Shaping a minibinder for a bacterial cupin domain

A tryptophan on one of its strands is the landmark of this site on a bacterial ChrR-like cupin domain-containing protein. The rest of the site is mostly loops, and the binder is a 68-residue miniprotein. Every structure and binding outcome here is a computational prediction, not a measured result.

Target sequence: MTLAPERPDSTPMPTPVESPGAVHARFGTTFADGSELVHAGDVPWTPWGMPGTHFKLLHVDDDSSLMVFLLRVEPGTVAALHKHYGAAHAFTLQGWWGYDDRYVGEGEYIKEAGGITHMPVVSPEGTTMLAFGYGPIAGVDEDGTVLGVIDIDWMYEAAKANGAADHIRRTGAAAG

Starting binder: MIKNLEKISEKQYKFLLKEFEKHVKVLREKGESKESLEMLIEAFKKFFPKDSKEKKEFEEKAEKILKR

Predicted structure:
């Protein structure tokens, strides 16, 4: 379900005006007031920590352990059992997914509590979502044994190795 | 980083089979096609070690579950 009725036409976006003090990167711009704009369509998809999943990293905040990314789960993919150590927020852009009695489709939002472990059901056509994760995500077995960890460092290095992180700022990265 | 299991215990096998049943139930309740349910078998097989007997046993049981 879309959030708004389909439009017959789209007004073209204005041609950007030069912004004094802006820093342009391959996929976006950091403005003098600290605002960030990312053209997510230009960011390559990077393989995520599970087969059949990909992400586009949009923003990180090392101080709050925040990762902001688009997540795509390809058709016919089952997401592995995993634990969120902090809260996670998601807004579904395409398809549906969920667990237990909570399912979210296009235009719907969920906050997942920190500390939950789940193996969600994903629609057969896959799903795409905007995700905000605080703290790491761990793949776990049914006893809670950690099999692998996805955190800001992992996301950043994976995206960087894929040429998909030019717009990402890390605390202390400019000094190093 | 999040890795598939390299070796599977009886407990892990039973967990995956139970989760498969849960996924089937949800997909059926949402009206998904038989083809979508069959794709689910292939997706779950990826959690099993390559060429293991447990993978073959899972596949056989999963197919029976879909025929119910």
């Amino acid at each position: 379900m879309t959030l708004a009725p389909e439009r017959p036409d789209s007004t073209p976006m204005p041609t950007p005006v030069e912004s004094p003090g802006a820093v342009h990167a391959r996929f976006g711009t950091t403005f003098a007031d600290g605002s960030e704009l990312v053209h997510a369509g230009d960011v390559p998809w990077t393989p995520w920590g599970m087969p059949g999943t990909h992400f586009k990293l949009l923003h990180v905040d090392d101080d709050s352990s925040l990762m902001v990314f688009l997540l795509r789960v390809e058709p016919g993919t089952v997401a592995a059992l995993h634990k969120h150590y902090g809260a996670a927020h998601a807004f579904t852009l395409q398809g549906w997914w969920g667990y237990d009695d909570r399912y979210v489709g296009e235009g719907e939002y969920i906050k997942e509590a920190g500390g939950i472990t789940h193996m969600p059901v994903v629609s057969p056509e896959g799903t795409t979502m905007l995700a905000f994760g605080y703290g790491p995500i761990a793949g776990v077995d049914e006893d809670g044994t950690v099999l692998g960890v996805i955190d800001i460092d992992w996301m950043y290095e994976a995206a960087k190795a894929n040429g998909a992180a030019d717009h990402i700022r890390r605390t202390g990265a400019a000094a190093g | 980083m999040i890795k598939n299991l390299e070796k599977i215990s009886e407990k892990q096998y039973k967990f995956l089979l139970k989760e498969f049943e849960k996924h089937v139930k949800v997909l059926r309740e949402k009206g998904e096609s038989k083809e979508s349910l069959e794709m689910l078998i292939e997706a779950f097989k990826k959690f099993f070690p390559k060429d293991s007997k447990e993978k073959k046993e899972f596949e056989e049981k999963a197919e029976k579950i879909l025929k119910r």

In the starting model, the binder's first helix runs from target Glu142 and Asp143, past Met119 and Val121, to Trp96 and Tyr103. Its second helix lies against target Val78 and Pro124. Each trial makes one or two swaps in the parent sequence, meaning the best binder so far.

Problem. What do Glu32Asp, in the loop between the binder's helices, and Ala43Tyr, in the second helix, do together?

Solution. The variant scores far below the parent sequence and has no reliable pose. Glu32 lies against target Pro124, near the like-charged Glu125, and Ala43 against Val78. A tyrosine may be too bulky for alanine's place, but the shortened acid could also contribute.

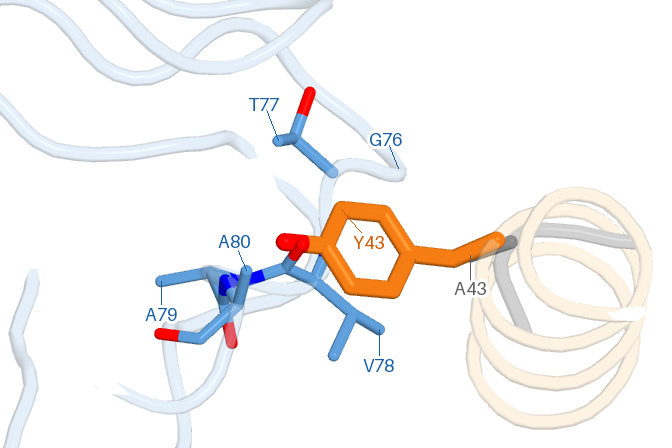
Ala43Tyr overlaid on the earlier pose near target Gly76 to Ala80, with the old side chain gray, the new one orange and target residues blue. Dashes in these pictures mark polar contacts in a single prediction; only those that persist from model to model count as bonds in the text.

Problem. How does Lys3Tyr, in the binder's N-terminal loop, fare?

Solution. It outperforms the parent sequence in silico and is carried forward. Lysine only grazes target Leu147, whereas tyrosine packs against Pro51 and hydrogen-bonds to the Val78 backbone. Binder Ile2 trades target Gly49 and Met50 for Leu147. Aromatic rings sit well against proline, so this one plausibly helps anchor the loop.

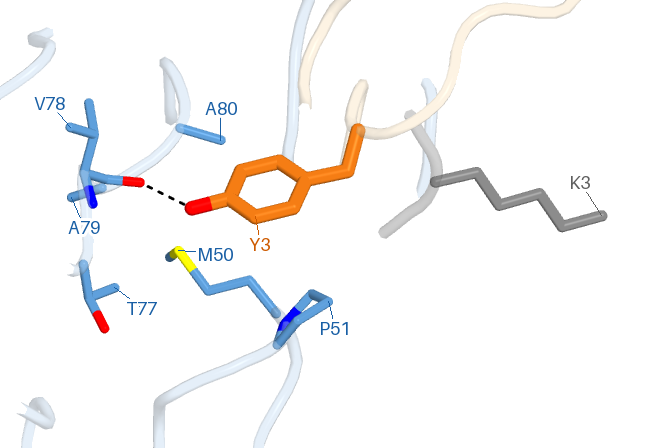
Lys3Tyr near target Pro51 and Val78, with the old binder overlaid on the new pose.

Problem. Binder Lys30, late in the first helix, rests on target Trp96 and Tyr103. What follows from Lys30Phe?

Solution. The design underperforms by a wide margin in silico. Phenylalanine touches the same rings, while binder Phe15 loses target Met119. The contacts do not settle why, though lysine's flexible chain and positive charge may suit these aromatic faces better than a rigid ring does.

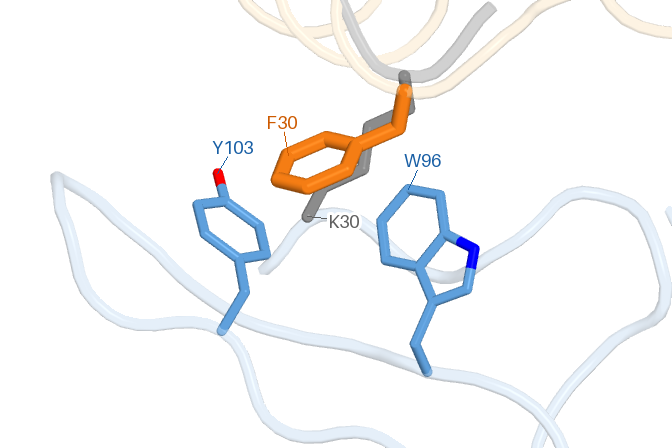
Lys30Phe beside target Trp96 and Tyr103.

Problem. What happens when the first helix takes both Glu19Trp and Leu27Met?

Solution. The pair scores far below the parent sequence, and the model cannot place the binder with confidence. Glu19 normally meets target Met119, while Leu27 meets Trp96 and Pro124. Tryptophan might crowd the first spot, or flexible methionine might fit the second poorly; the trial cannot separate them.

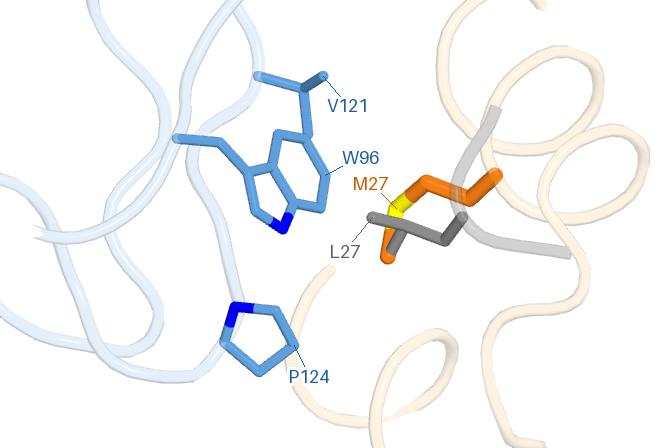
Leu27Met near target Trp96, Val121 and Pro124.

Problem. Consider His23Val in the first helix with Met39His in the second. What is the result?

Solution. In silico, the variant underperforms heavily. Val23 keeps histidine's contact with target Val121. Met39 only brushes target Gly76, whereas His39 hydrogen-bonds to the Val122 backbone and touches Ser123 and Pro124. However, binder Val26 loses target Trp96 and Val121, Leu27 loses Pro124, and Glu19 nears the like-charged Asp100. The new contacts seem not to repay that disturbance.

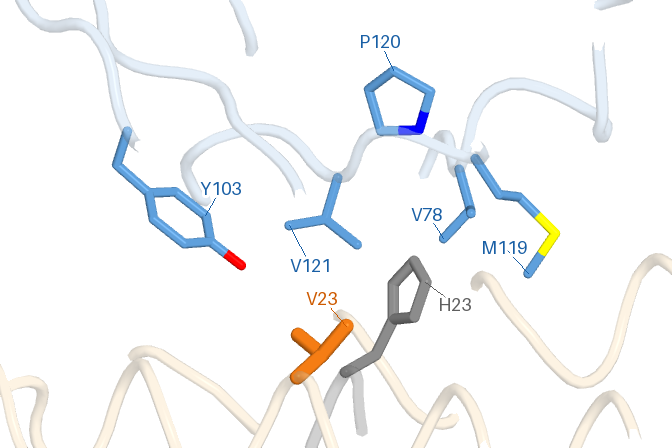
His23Val among target Val78, Met119 and Val121.

Problem. What is the effect of Lys11Asn, early in the binder's first helix?

Solution. It scores below the parent sequence. Lysine packs against target Glu142 and Asp143 and forms a salt bridge with the latter. Short, neutral asparagine scarcely reaches Glu142. Losing the charge pair may be the cost in this background.

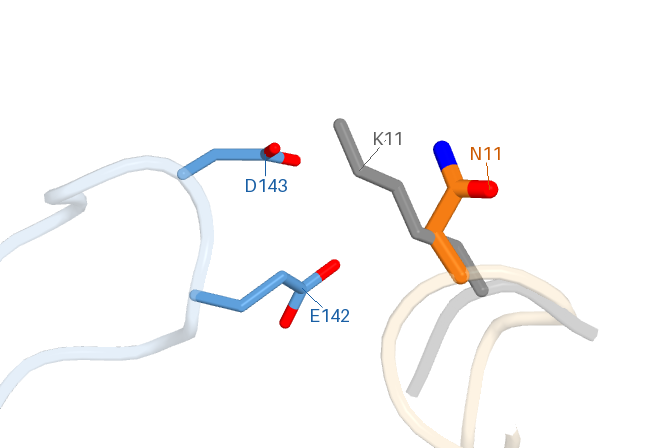
Lys11Asn next to target Glu142 and Asp143.

Problem. Where does Leu27Phe, in the first helix, leave the design?

Solution. This variant scores above the parent sequence and replaces it. Phenylalanine keeps leucine's contacts with target Trp96 and Pro124 and adds Val121. Binder His23 also reaches target Val78, and binder Glu32 gains a hydrogen bond to Trp96. The broad ring probably fills this hydrophobic patch more completely.

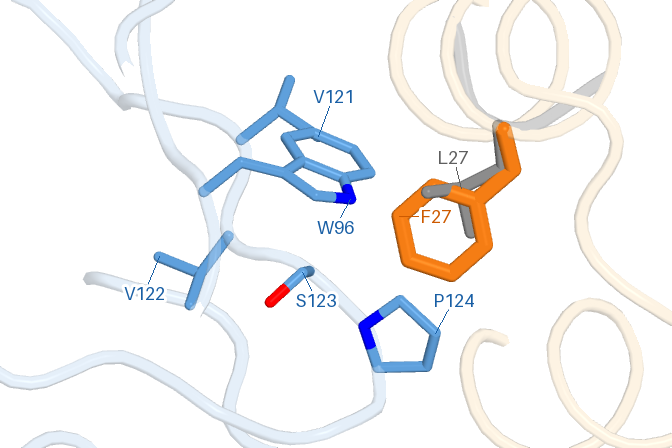
Leu27Phe amid target Trp96, Val121 and Pro124.

Problem. What comes of Met1Leu, at the binder's N-terminus?

Solution. It scores about level with the parent sequence, so methionine stays. Met1 lightly touches target Ala80, Leu81, Val140 and Leu147, while Leu1 makes a backbone-to-backbone hydrogen bond with Val140. Such a bond needs no particular side chain, and methionine makes it too in later models.

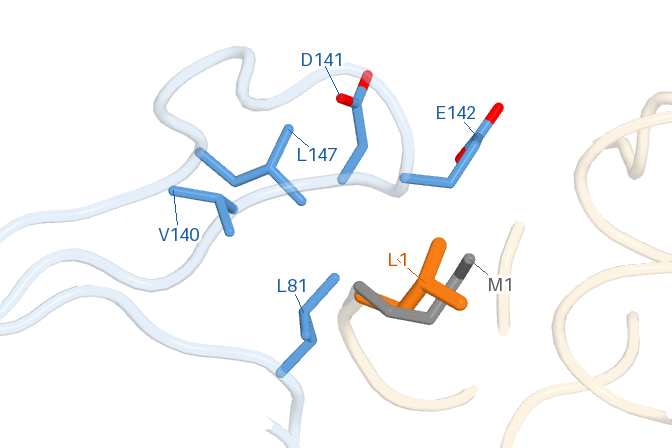
Met1Leu near target Leu81, Val140 and Leu147.

Problem. Binder His23 now lies against target Val78 and Val121. How does His23Leu compare?

Solution. Leucine scores far below histidine, with no dependable pose. Hydrophobic neighbors evidently do not guarantee that an aliphatic residue fits. With the earlier valine variant in mind, histidine's flat shape or polarity may matter; in the starting model it hydrogen-bonds to the backbone of target Pro120.

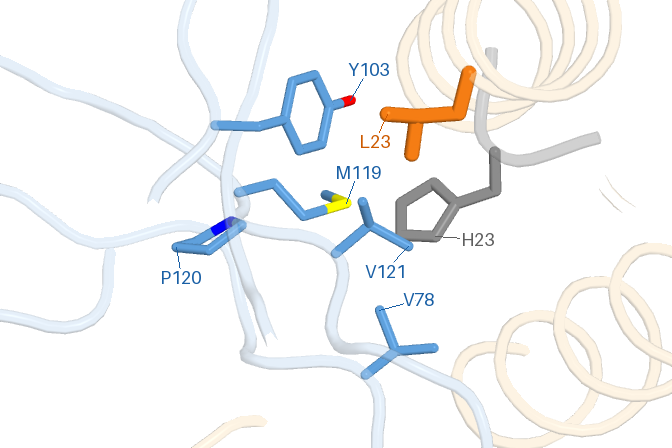
His23Leu among target Val78, Pro120 and Val121.

Problem. What does Ser36Leu do in the binder's second helix?

Solution. It underperforms sharply in silico. Both side chains touch target Pro124, but with leucine present, binder Lys30 loses target Tyr103, and binder Glu32 loses its packing and hydrogen bond with Trp96. The extra bulk may lever this end of the binder away.

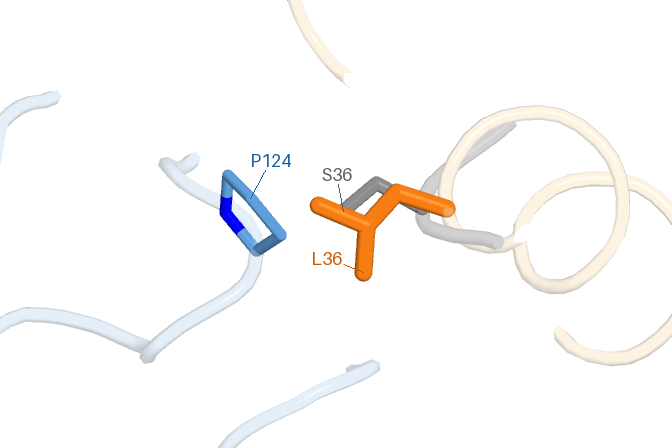
Ser36Leu against target Pro124.

Problem. Back on the first helix, how does Lys30Trp fare?

Solution. The variant scores below the parent sequence. Like lysine, tryptophan packs against target Trp96 and Tyr103, so the contacts offer no explanation. Both aromatic replacements lose, which is consistent with a preference for a flexible, positively charged side chain.

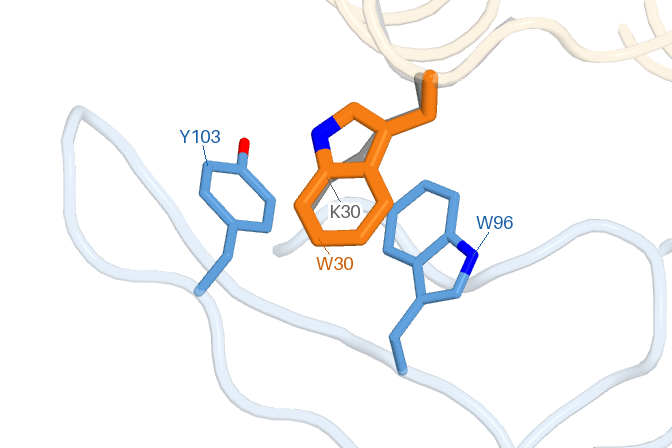
Lys30Trp beside target Trp96 and Tyr103.

Problem. What happens with Phe27Glu in the same helix?

Solution. The design scores far below the parent sequence, and its placement becomes uncertain. The swap removes the ring lying against target Trp96, Val121 and Pro124. Burying a carboxylate among these nonpolar groups is likely to be costly.

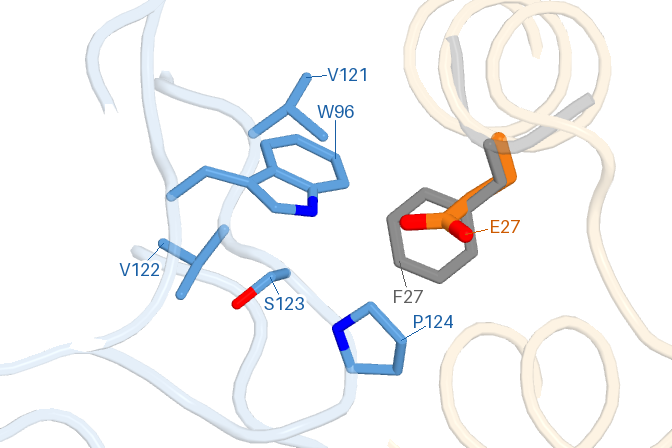
Phe27Glu overlaid on the earlier pose near target Trp96, Val121 and Pro124.

Problem. How do Glu19Met in the first helix and Ala43Gly in the second perform together?

Solution. They outperform the parent sequence in silico, and both are kept. Met19 packs against target Met119 as glutamate did, now without a charge beside that nonpolar side chain. Gly43 only skims target Gly76 and Val78, where alanine packed against Val78, and binder His23 also loses Val78. A better chemical match at 19 or extra room at 43 could be responsible, but neither swap is tested alone.

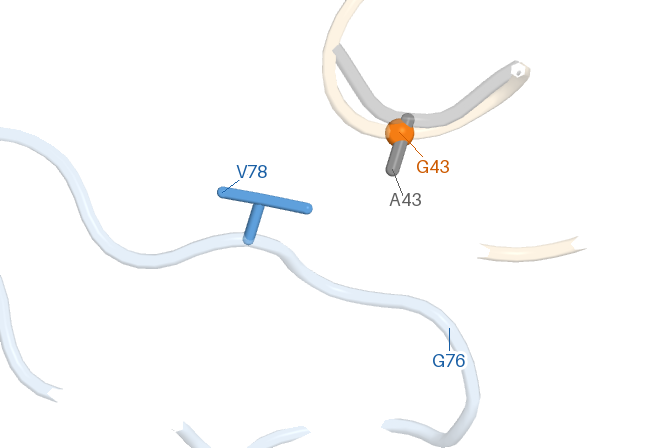
Ala43Gly near target Gly76 and Val78.

Problem. What follows from Phe15Val in the first helix plus Phe47Tyr in the second?

Solution. The pair underperforms severely in silico. Val15 keeps target Glu142 but gives up phenylalanine's contacts with Leu81 and Met119. Tyr47 still touches target Val78 and Ala80, hydrogen-bonds to their backbones and reaches Pro51, but it too loses Met119. The pose shifts, and binder Tyr3 leaves target Pro51. Uncovering Met119 may outweigh the new hydrogen bonds, though the blame cannot be divided.

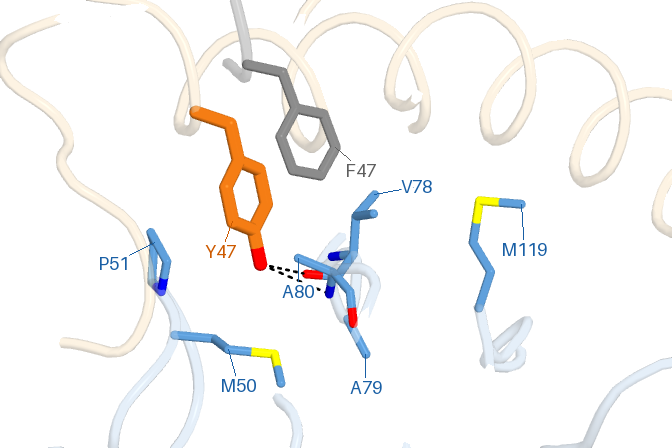
Phe47Tyr among target Pro51, Val78, Ala80 and Met119.

Problem. What do Tyr3Phe in the N-terminal loop and Phe44Trp in the second helix produce?

Solution. Together they score far below the parent sequence. Phe3 lies against target Ala80 and Leu147, without tyrosine's Pro51 contact or hydrogen bond to Val78. Trp44 keeps phenylalanine's partners, target Val78 and Met119, but binder Phe15 loses Met119 and binder Met1 loses its bond to Val140. The missing hydroxyl may release the loop, or the larger ring may crowd its neighbors.

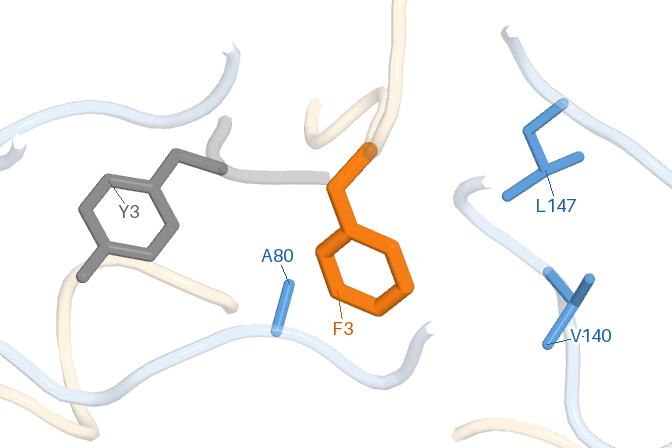
Tyr3Phe near target Ala80, Val140 and Leu147, with the old binder overlaid on the new pose.

Problem. How does Lys11Asn fare in the current parent sequence?

Solution. This time it scores about the same, and lysine is retained. The salt bridge to target Asp143 again disappears, asparagine hardly meets Glu142, and binder Gln12 loses Glu142 as well. The contacts do not explain the different outcome, but the bridge's value appears to depend on the rest of the design.

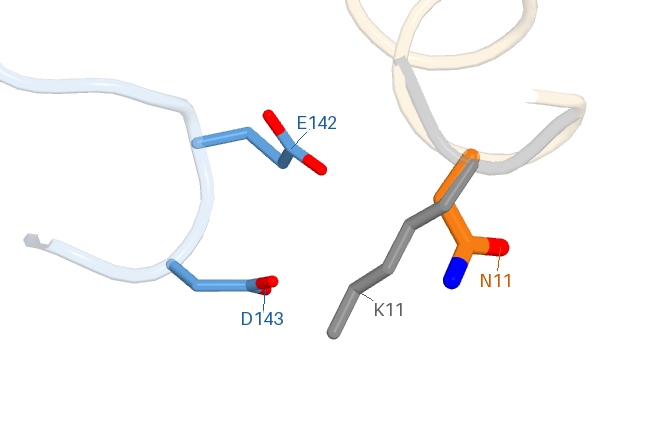
Lys11Asn in the later design, next to target Glu142 and Asp143.

The best design carries Lys3Tyr, Glu19Met, Leu27Phe and Ala43Gly. It scores far above the starting binder, and its predicted interface is confident.

Final binder: MIYNLEKISEKQYKFLLKMFEKHVKVFREKGESKESLEMLIEGFKKFFPKDSKEKKEFEEKAEKILKR

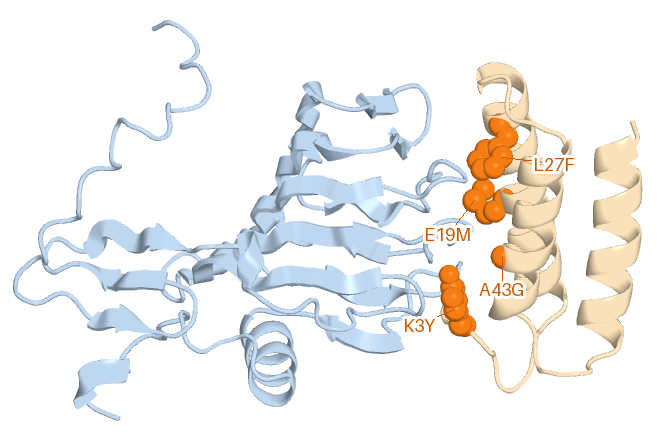
The whole final complex, with the target pale blue, the binder pale orange and the side chains that differ from the start as orange spheres.

The predictions favor a binder that covers two largely hydrophobic patches. At target Trp96, Val121 and Pro124, they favor phenylalanine at binder position 27, flanked by Val26 and His23. Lysine is preferred at 30, against target Trp96 and Tyr103, and a small residue at 36, against Pro124. Around target Val78 and Met119, the interface rests on binder Phe15, Phe44 and Phe47, with Met19 and Gly43 favored as a pair. Tyrosine at binder position 3 adds packing against target Pro51 and a hydrogen bond to the Val78 backbone. Position 1 accepts methionine or leucine, and the salt bridge from binder Lys11 to target Asp143 appears to help in only one of the backgrounds tried.

The predictions disfavor an acid at binder position 27, aromatic rings at 30, and leucine at 23 or 36. Large rings at 19, 43 and 44 deserve caution, although each is tried only alongside another swap. New hydrogen bonds look like a poor trade when they come with lost hydrophobic packing.